# Mutations in a nanobody designed against UPF0102 protein DES45_104417

The target was UPF0102 protein DES45_104417 from Hyphomicrobiales.

Target sequence: MRNALERRRATFLRGLGAERVALLFLLMKGYRPLARRYAAAGGEIDLIVMRGDTIAFVEVKARGLMDDALAAITPAKRRRFSRAARAWLSRHPWAATKTWRADAVFVAPRRWPRHLPAAFELEMS

Starting nanobody, numbered sequentially along the chain: QVQLQESGGGLEQPGGSLRLSCATSGVDFELSVTGWYRQAPGKQRELVATFAFFGFAGYADFVEGRFTISRDNAKNTVYLQMNGLRPEDTAVYYCHAREFDLDAFRVRAYWGQGTQVTVSS

The two are predicted to dock like this:
């Protein structure tokens, strides 16, 4: 049985749209925003955020089931995503000393977002 | 536009209690994390407690269950109930807020002026 507080949270989150829900969730976890909708080298990254020594390149998926959402991050998508990540890193030399990670955030109606750190490997070669 | 005003500090005996208040204006509690930090003389400012939207609370280990953070949305006020006070709790206590602007892709931090808590043996 969900309590009234959880129902208020779900209603609030539904009104924001998936990317803003993901951003809010990451900001609450202490991440700093670096970039959004970054497009380069034929790829796109929904959010780039940082916490401590880690830079997370984030894919936001608005799906009901995490397995389906992970399957939608195809090898071709991972390659394009990785090209965009490399492009961003080339423009931000200070980031060379940081840990780089590809994350996913899954957003579903009336549920808390789920953050999966290191959802797939960045292809840096 | 965000303003934070602390009150409720003072002098107490060991084992005593105080309730700190932070009156807020301009804070959107659904888009912020609020909390309390403290700074003793000669020490760095350290986190005491946080309150995220919809009732998530977190505490530093040294709190050991003695303090409780809460929020009254109708009064725009964040509280720190401090029980079981010890001399090492002596510090200036600061209200803190991290406000998120999702559209501007920005986080802003705000501090109050602080309220002195003194616990004498």
């Amino acid at each position: 049985m969900r309590n009234a507080l959880e129902r208020r949270r779900a209603t609030f989150l539904r009104g924001l749209g998936a990317e803003r829900v993901a951003l809010l969730f990451l900001l609450m976890k202490g991440y700093r925003p670096l970039a959004r909708r970054y497009a380069a080298a034929g790829g796109e990254i929904d959010l780039i955020v940082m916490r401590g020594d880690t830079i997370a390149f984030v894919e936001v998926k608005a799906r009901g089931l995490m397995d389906d959402a992970l399957a939608a991050i195809t090898p071709a998508k991972r390659r394009r995503f990785s090209r965009a990540a490399r492009a961003w890193l080339s423009r931000h030399p200070w980031a060379a000393t940081k840990t780089w990670r590809a994350d996913a955030v899954f957003v579903a109606p009336r549920r808390w977002p789920r953050h999966l750190p290191a959802a797939f490997e960045l292809e840096m070669s | 536009q965000v303003q934070l005003q602390e009150s409720g500090g003072g002098l107490e005996q060991p084992g005593g209690s105080l309730r700190l208040s932070c009156a807020t204006s301009g804070v959107d509690f659904e888009l912020s994390v609020t909390g309390w930090y403290r700074q003793a003389p000669g020490k760095q400012r350290e986190l005491v407690a946080t309150f995220a939207f919809f009732g998530f609370a977190g505490y530093a280990d040294f709190v050991e269950g003695r303090f409780t953070i809460s929020r009254d949305n109708a009064k725009n006020t964040v509280y720190l109930q401090m029980n079981g006070l010890r001399p090492e709790d002596t510090a200036v206590y600061y209200c803190h807020a991290r406000e998120f602007d999702l559209d501007a892709f920005r986080v802003r931090a705000y501090w109050g002026q602080g309220t002195q808590v003194t616990v004498s043996s």

All structures and binding effects described here were computed, and none was measured.

## V33I

V33I was predicted to be strongly affinity-reducing. Binder Val33, in CDR1, had no stable contact with the target, yet with isoleucine there the complex could not be modelled reliably. The contacts did not explain the loss, and the starting design remained the incumbent.

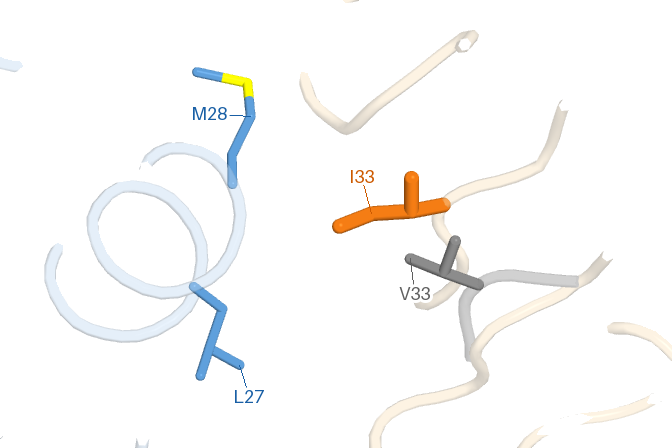
V33I near target Leu27 and Met28, with the old side chain in gray, the new one in orange and target residues in blue. Each close-up shows one of several predicted models, with close polar atoms joined by dashes; the discussion ignores those that don't recur across predictions.

## F105L

Consider F105L, which greatly worsened predicted binding. In CDR3, Phe105 had rested against target Leu23, Leu47 and the strand from Pro33 to Arg36, whereas the mutant had no dependable binding geometry. The smaller leucine may have covered too little of this broad patch to anchor the starting design.

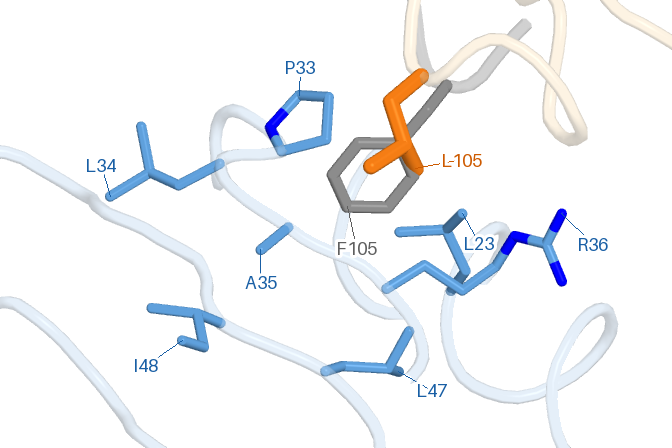
F105L beside target Leu23, Pro33 to Arg36, Leu47 and Ile48.

## F54D+F100L+L102A

In mutant F54D+F100L+L102A, predicted target binding was sharply diminished. Phe54 of CDR2 had touched target Leu5, Arg8, Arg9 and Phe12. In CDR3, Phe100 had met target Leu24, Leu27 and Met28, while Leu102 had met Leu23 and Leu24. The mutant could not be placed with confidence. All three mutations removed hydrophobic surface, a plausible cause, but their effects could not be separated.

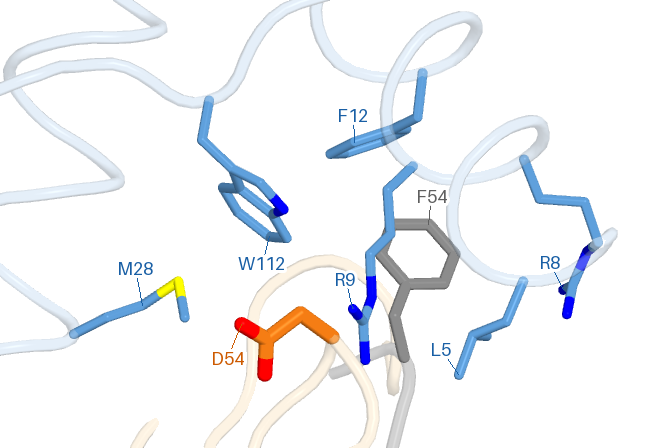
F54D near target Leu5, Arg8, Arg9 and Phe12, with the mutant superimposed on the incumbent's pose.

## G58N

Engineered into the incumbent, G58N tightened predicted binding and was carried forward. Neither glycine nor asparagine at this CDR2 position touched the target consistently. Elsewhere, binder Arg98 gained a hydrogen bond to the backbone of target Tyr31, and binder Phe54 lost contact with target Phe12. The benefit may have been indirect, perhaps through a less flexible loop.

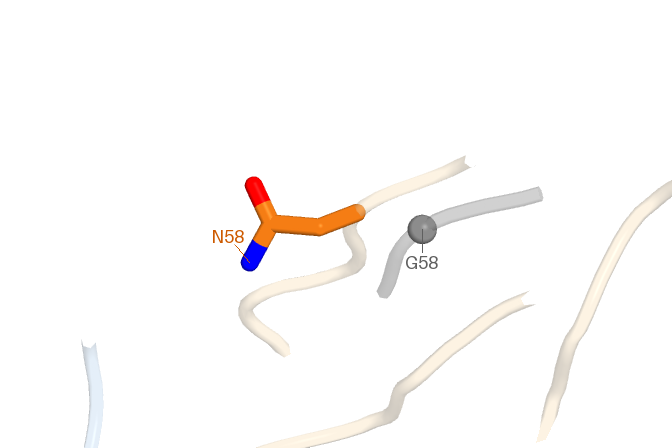
G58N, with no target residue close enough to be drawn.

## V33I+T34V+F54L

The combination V33I+T34V+F54L was computed to be strongly affinity-reducing and was discarded. In the incumbent, CDR1 Val33 now lay against target Met28, its neighbour Thr34 had no persistent contact, and Phe54 engaged target Arg9 through packing and a backbone hydrogen bond. No reliable complex emerged for the mutant, and the loss could not be assigned to one mutation.

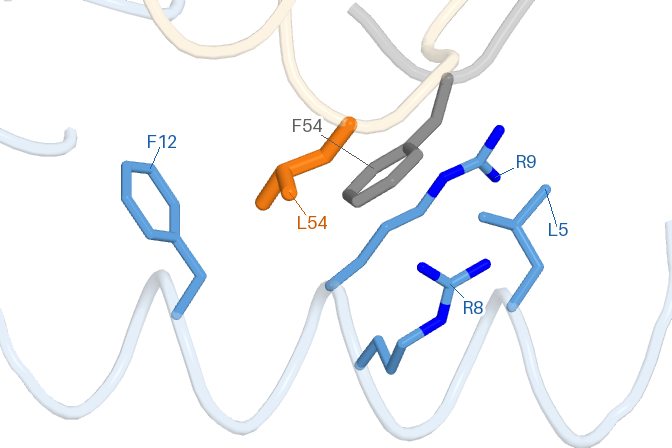
F54L beside target Leu5, Arg8, Arg9 and Phe12.

## R98L+F100Y+A109D

Consider R98L+F100Y+A109D, three CDR3 mutations that together greatly improved predicted binding and became part of the incumbent. Arg98 had donated hydrogen bonds to the backbone of target Leu27 and Tyr31; Leu98 instead nestled against Leu27 and Arg32. Tyr100 kept the contacts with target Leu24 and Leu27 but not Met28. Where Ala109 had made no lasting contact, Asp109 formed a salt bridge with target Arg32.

Elsewhere, binder framework residue Leu47 reached target Lys29, and binder Thr50 and Ala52 engaged target Met28, Thr50 through a hydrogen bond to its backbone. Binder Glu30 lost target Phe12, and binder Leu102 lost target Leu24. Removing a positive charge and adding a negative one near Arg32 probably suited this surface, although the mutant isolated none of the three changes.

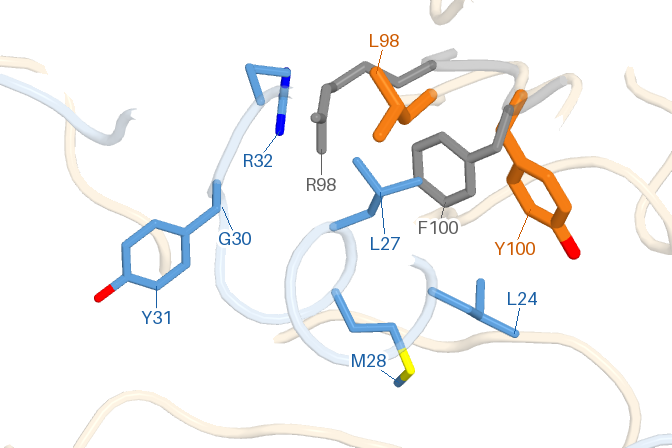
F100Y and R98L among target Leu24, Leu27, Met28, Tyr31 and Arg32.

## V33I

In mutant V33I, made on this new incumbent, predicted target binding was essentially preserved. Valine had touched only target Met28, while isoleucine also reached Leu24 and Leu27. The extra contacts brought no clear gain, so valine stayed. A mutation that had been disruptive in the starting design was thus tolerated here, possibly because the surrounding interface was more secure.

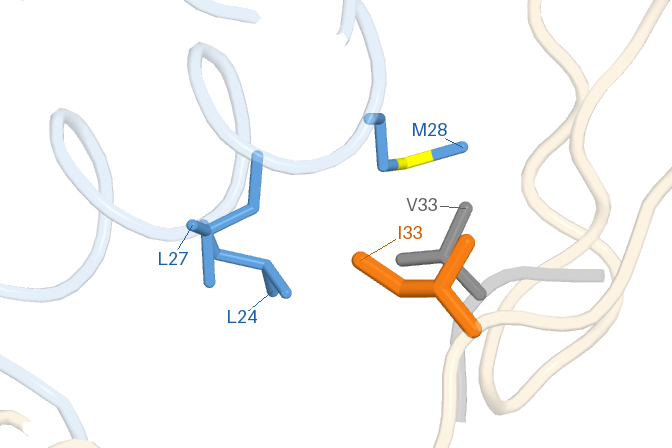
V33I beside target Leu24, Leu27 and Met28.

## F56L+Y100F+F105L

Introduced into the incumbent, F56L+Y100F+F105L left predicted binding about the same and was not adopted. In CDR2, Leu56 retained target Met28 and Trp112 and exchanged Arg9 for Phe25. Phe100 met target Leu24 and Leu27 as tyrosine had, suggesting that the hydroxyl was dispensable. Leu105 kept only target Pro33, Ala35 and Arg36, and binder Phe54 gained target Leu13. The improved background or the accompanying mutations may have offset the smaller side chain at 105.

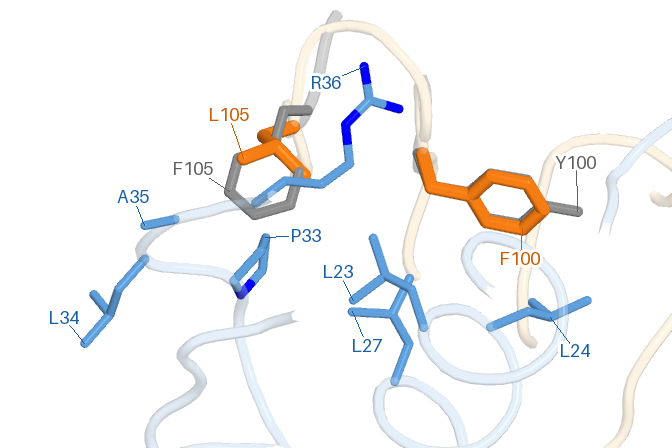
F105L and Y100F near target Leu23, Leu24, Leu27 and Pro33 to Arg36.

## N58G

The reversion N58G was predicted to be affinity-reducing, so asparagine was retained. In this incumbent, binder Asn58 donated a hydrogen bond to the backbone of target Met28 and lay against Met28 and Lys29. Glycine kept none of these contacts. Asparagine had now been favored in two backgrounds, here probably because its amide could reach a carbonyl at the end of the target helix.

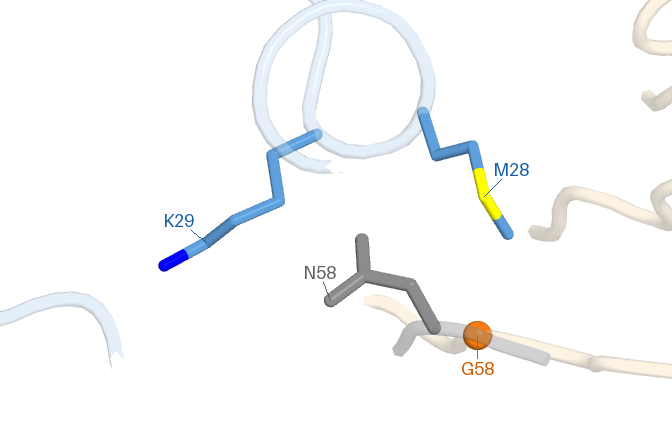
N58G beside target Met28 and Lys29.

## F56M

Consider F56M, which left predicted binding largely alone and was not carried forward. Like leucine before it, methionine at binder position 56 touched target Phe25, Met28 and Trp112, giving up the contact of phenylalanine with Arg9. The site appeared to accept hydrophobic side chains with or without a ring.

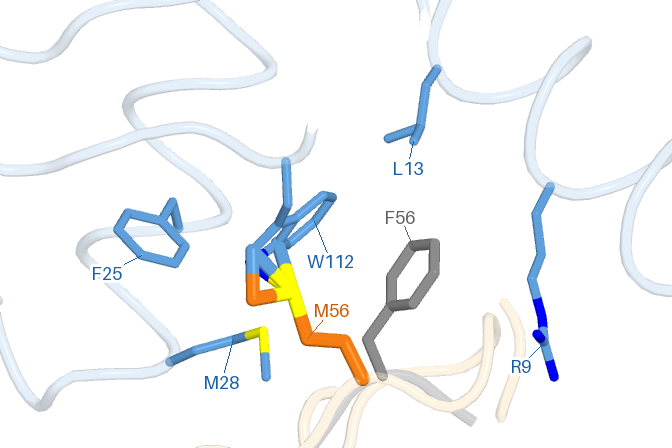
F56M among target Arg9, Leu13, Phe25, Met28 and Trp112.

## V107Y

In mutant V107Y, predicted target binding was greatly diminished. CDR3 Val107 had contacted both target Leu27 and Pro33, but tyrosine kept only Pro33, and binder Phe105 lost target Leu47. The ring was probably too bulky for the space and disturbed the neighbouring packing, so valine remained.

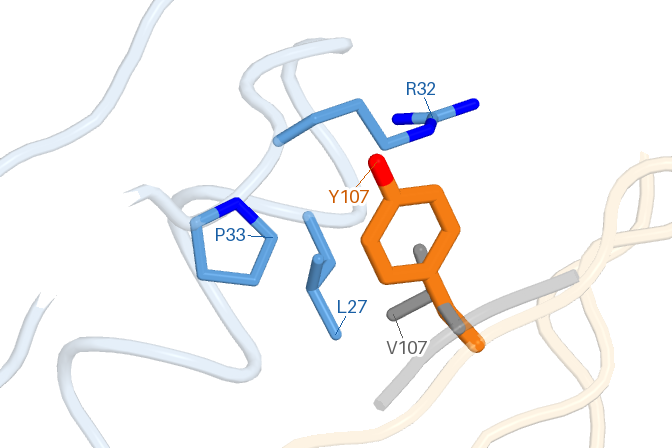
V107Y beside target Leu27, Arg32 and Pro33.

## D109T

Engineered into the incumbent, D109T severely loosened predicted binding and was rejected. Binder Asp109 had paired with target Arg32, and with uncharged threonine in its place no trustworthy complex was obtained. This single mutation suggested that the salt bridge had been an important part of the gain from R98L+F100Y+A109D.

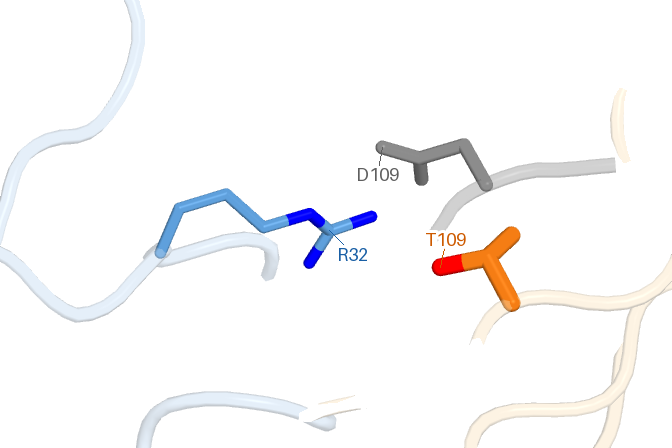
D109T beside target Arg32.

## A57Y+Y100R+F105L

The computed effect of A57Y+Y100R+F105L was strongly affinity-reducing, and the incumbent stood. CDR2 Ala57 had only grazed target Met28, Tyr100 had covered target Leu24 and Leu27, and Phe105 had spanned its broad patch. The mutant's position on the target was uncertain. A charged arginine would be expected to suit two leucines poorly, but the added bulk at 57 or the smaller residue at 105 could also have contributed.

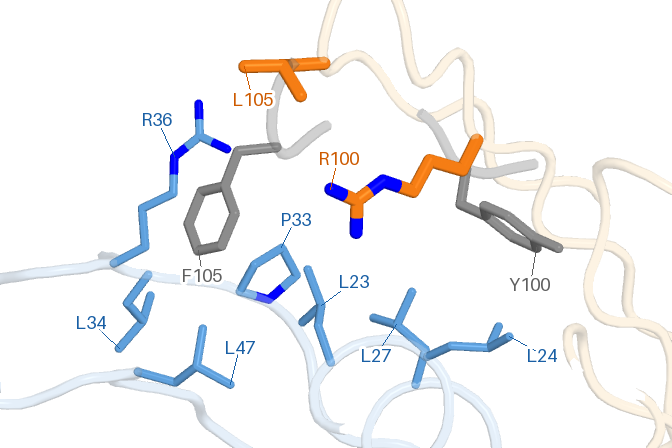
F105L and Y100R near target Leu23, Leu24, Leu27, Pro33 and Arg36, with the mutant superimposed on the incumbent's pose.

## F54L

Consider F54L, which on its own improved predicted binding and entered the incumbent. Binder Leu54 preserved the backbone hydrogen bond to target Arg9 and the packing against Arg9 and Phe12, and it added Arg8. Binder Phe56 also gained target Phe12. Leucine may have let CDR2 settle more closely against this helix while remaining hydrophobic. Its earlier showing with V33I and T34V had therefore been a poor guide to its effect here.

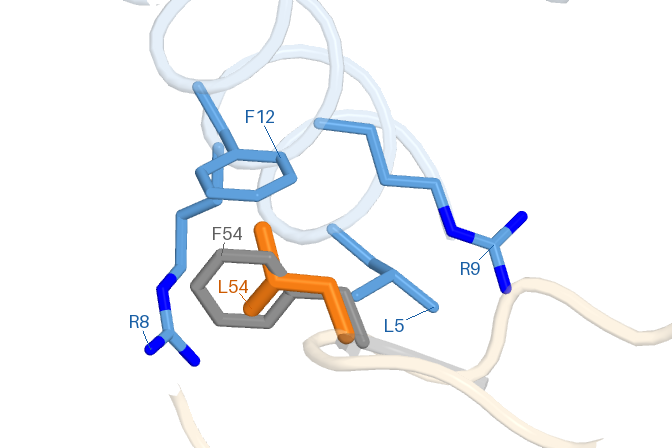
F54L next to target Leu5, Arg8, Arg9 and Phe12.

## L102M

In mutant L102M, predicted target binding was roughly preserved. Binder Leu102 had contacted target Leu16, Arg20 and Leu23, whereas methionine met Arg20 and Leu24. Both kept the backbone hydrogen bond to target Arg36. One set of nonpolar contacts apparently substituted for another, and leucine stayed.

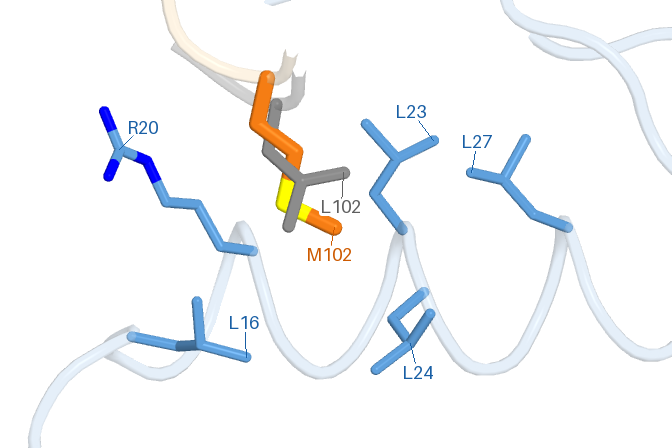
L102M among target Leu16, Arg20, Leu23, Leu24 and Leu27.

## V33I+T50M+Y100R

Introduced into the incumbent, V33I+T50M+Y100R greatly loosened predicted binding, and the mutant, which had no well-defined pose, was set aside. Binder Val33 and CDR2 Thr50 had both touched target Met28, with Thr50 also hydrogen bonding to its backbone, a bond that a methionine side chain cannot donate. Arginine again replaced the ring that had covered target Leu24 and Leu27. Either change was a plausible cause, but neither was tested alone.

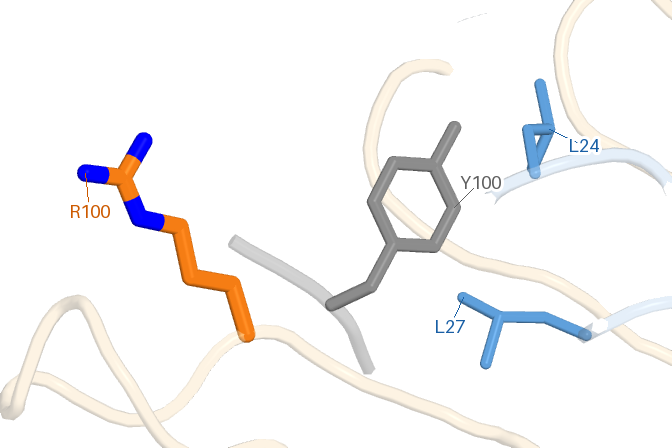
Y100R beside target Leu24 and Leu27, with the mutant superimposed on the incumbent's pose.

## G55V

G55V was predicted to be affinity-reducing, and glycine was kept. CDR2 Gly55 had formed a backbone hydrogen bond to target Arg9. Valine made only a glancing contact with that residue, and binder Leu54 lost its own hydrogen bond to it. The loop probably relied on a backbone conformation that is easy for glycine and strained for a β-branched residue.

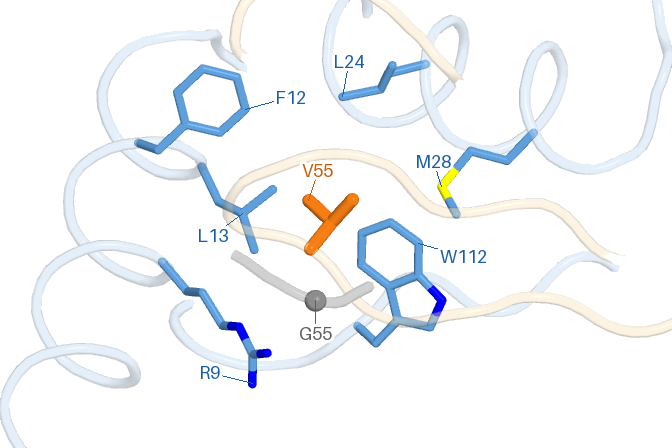
G55V near target Arg9, Phe12, Leu13 and Met28, with the incumbent superimposed on the mutant's pose.

## The best design and the preferences of the target

The best design carried F54L+G58N+R98L+F100Y+A109D. It was predicted to bind far better than the starting nanobody, with a confidently modelled interface.

Final sequence: QVQLQESGGGLEQPGGSLRLSCATSGVDFELSVTGWYRQAPGKQRELVATFAFLGFANYADFVEGRFTISRDNAKNTVYLQMNGLRPEDTAVYYCHALEYDLDAFRVRDYWGQGTQVTVSS

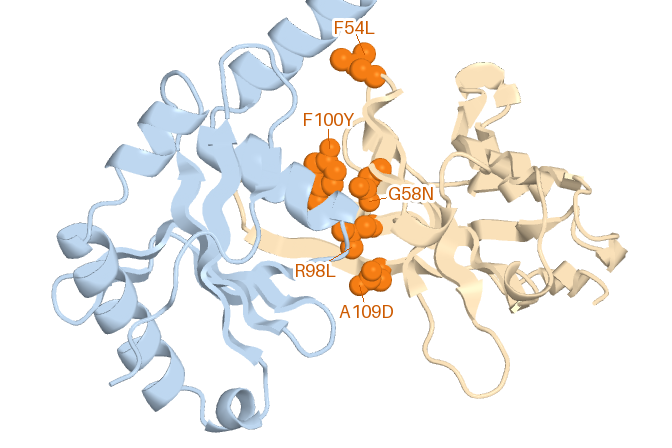
The whole final complex, with the target in pale blue, the binder in pale orange and the side chains that differ from the start as orange spheres.

The predictions favored a hydrophobic core over target Leu23, Leu24, Leu27, Met28 and Pro33. On the binder, this meant an aromatic ring at 100, compact valine at 107, leucine or methionine at 102 and preferably phenylalanine at 105, with Leu98 present in the best design but never tested alone. In CDR2, leucine was preferred at 54, against target Arg8, Arg9 and Phe12, while 56 accepted several hydrophobic residues.

Polar interactions bordered this core. The predictions supported binder Asp109 opposite target Arg32, Asn58 at the backbone of target Met28, and Gly55 to maintain the backbone bonds to target Arg9. Binder Thr50 also bonded to Met28, and binder Asp103, which was never varied, paired with target Arg20.

The changes most clearly disfavored were a bulky ring at 107, loss of the acid at 109, valine at 55 and glycine at 58. Arginine at 100 was also suspect, although it appeared only in combinations. Isoleucine at 33 and leucine at 105 were tolerated only in some contexts, and neither offered a predicted advantage.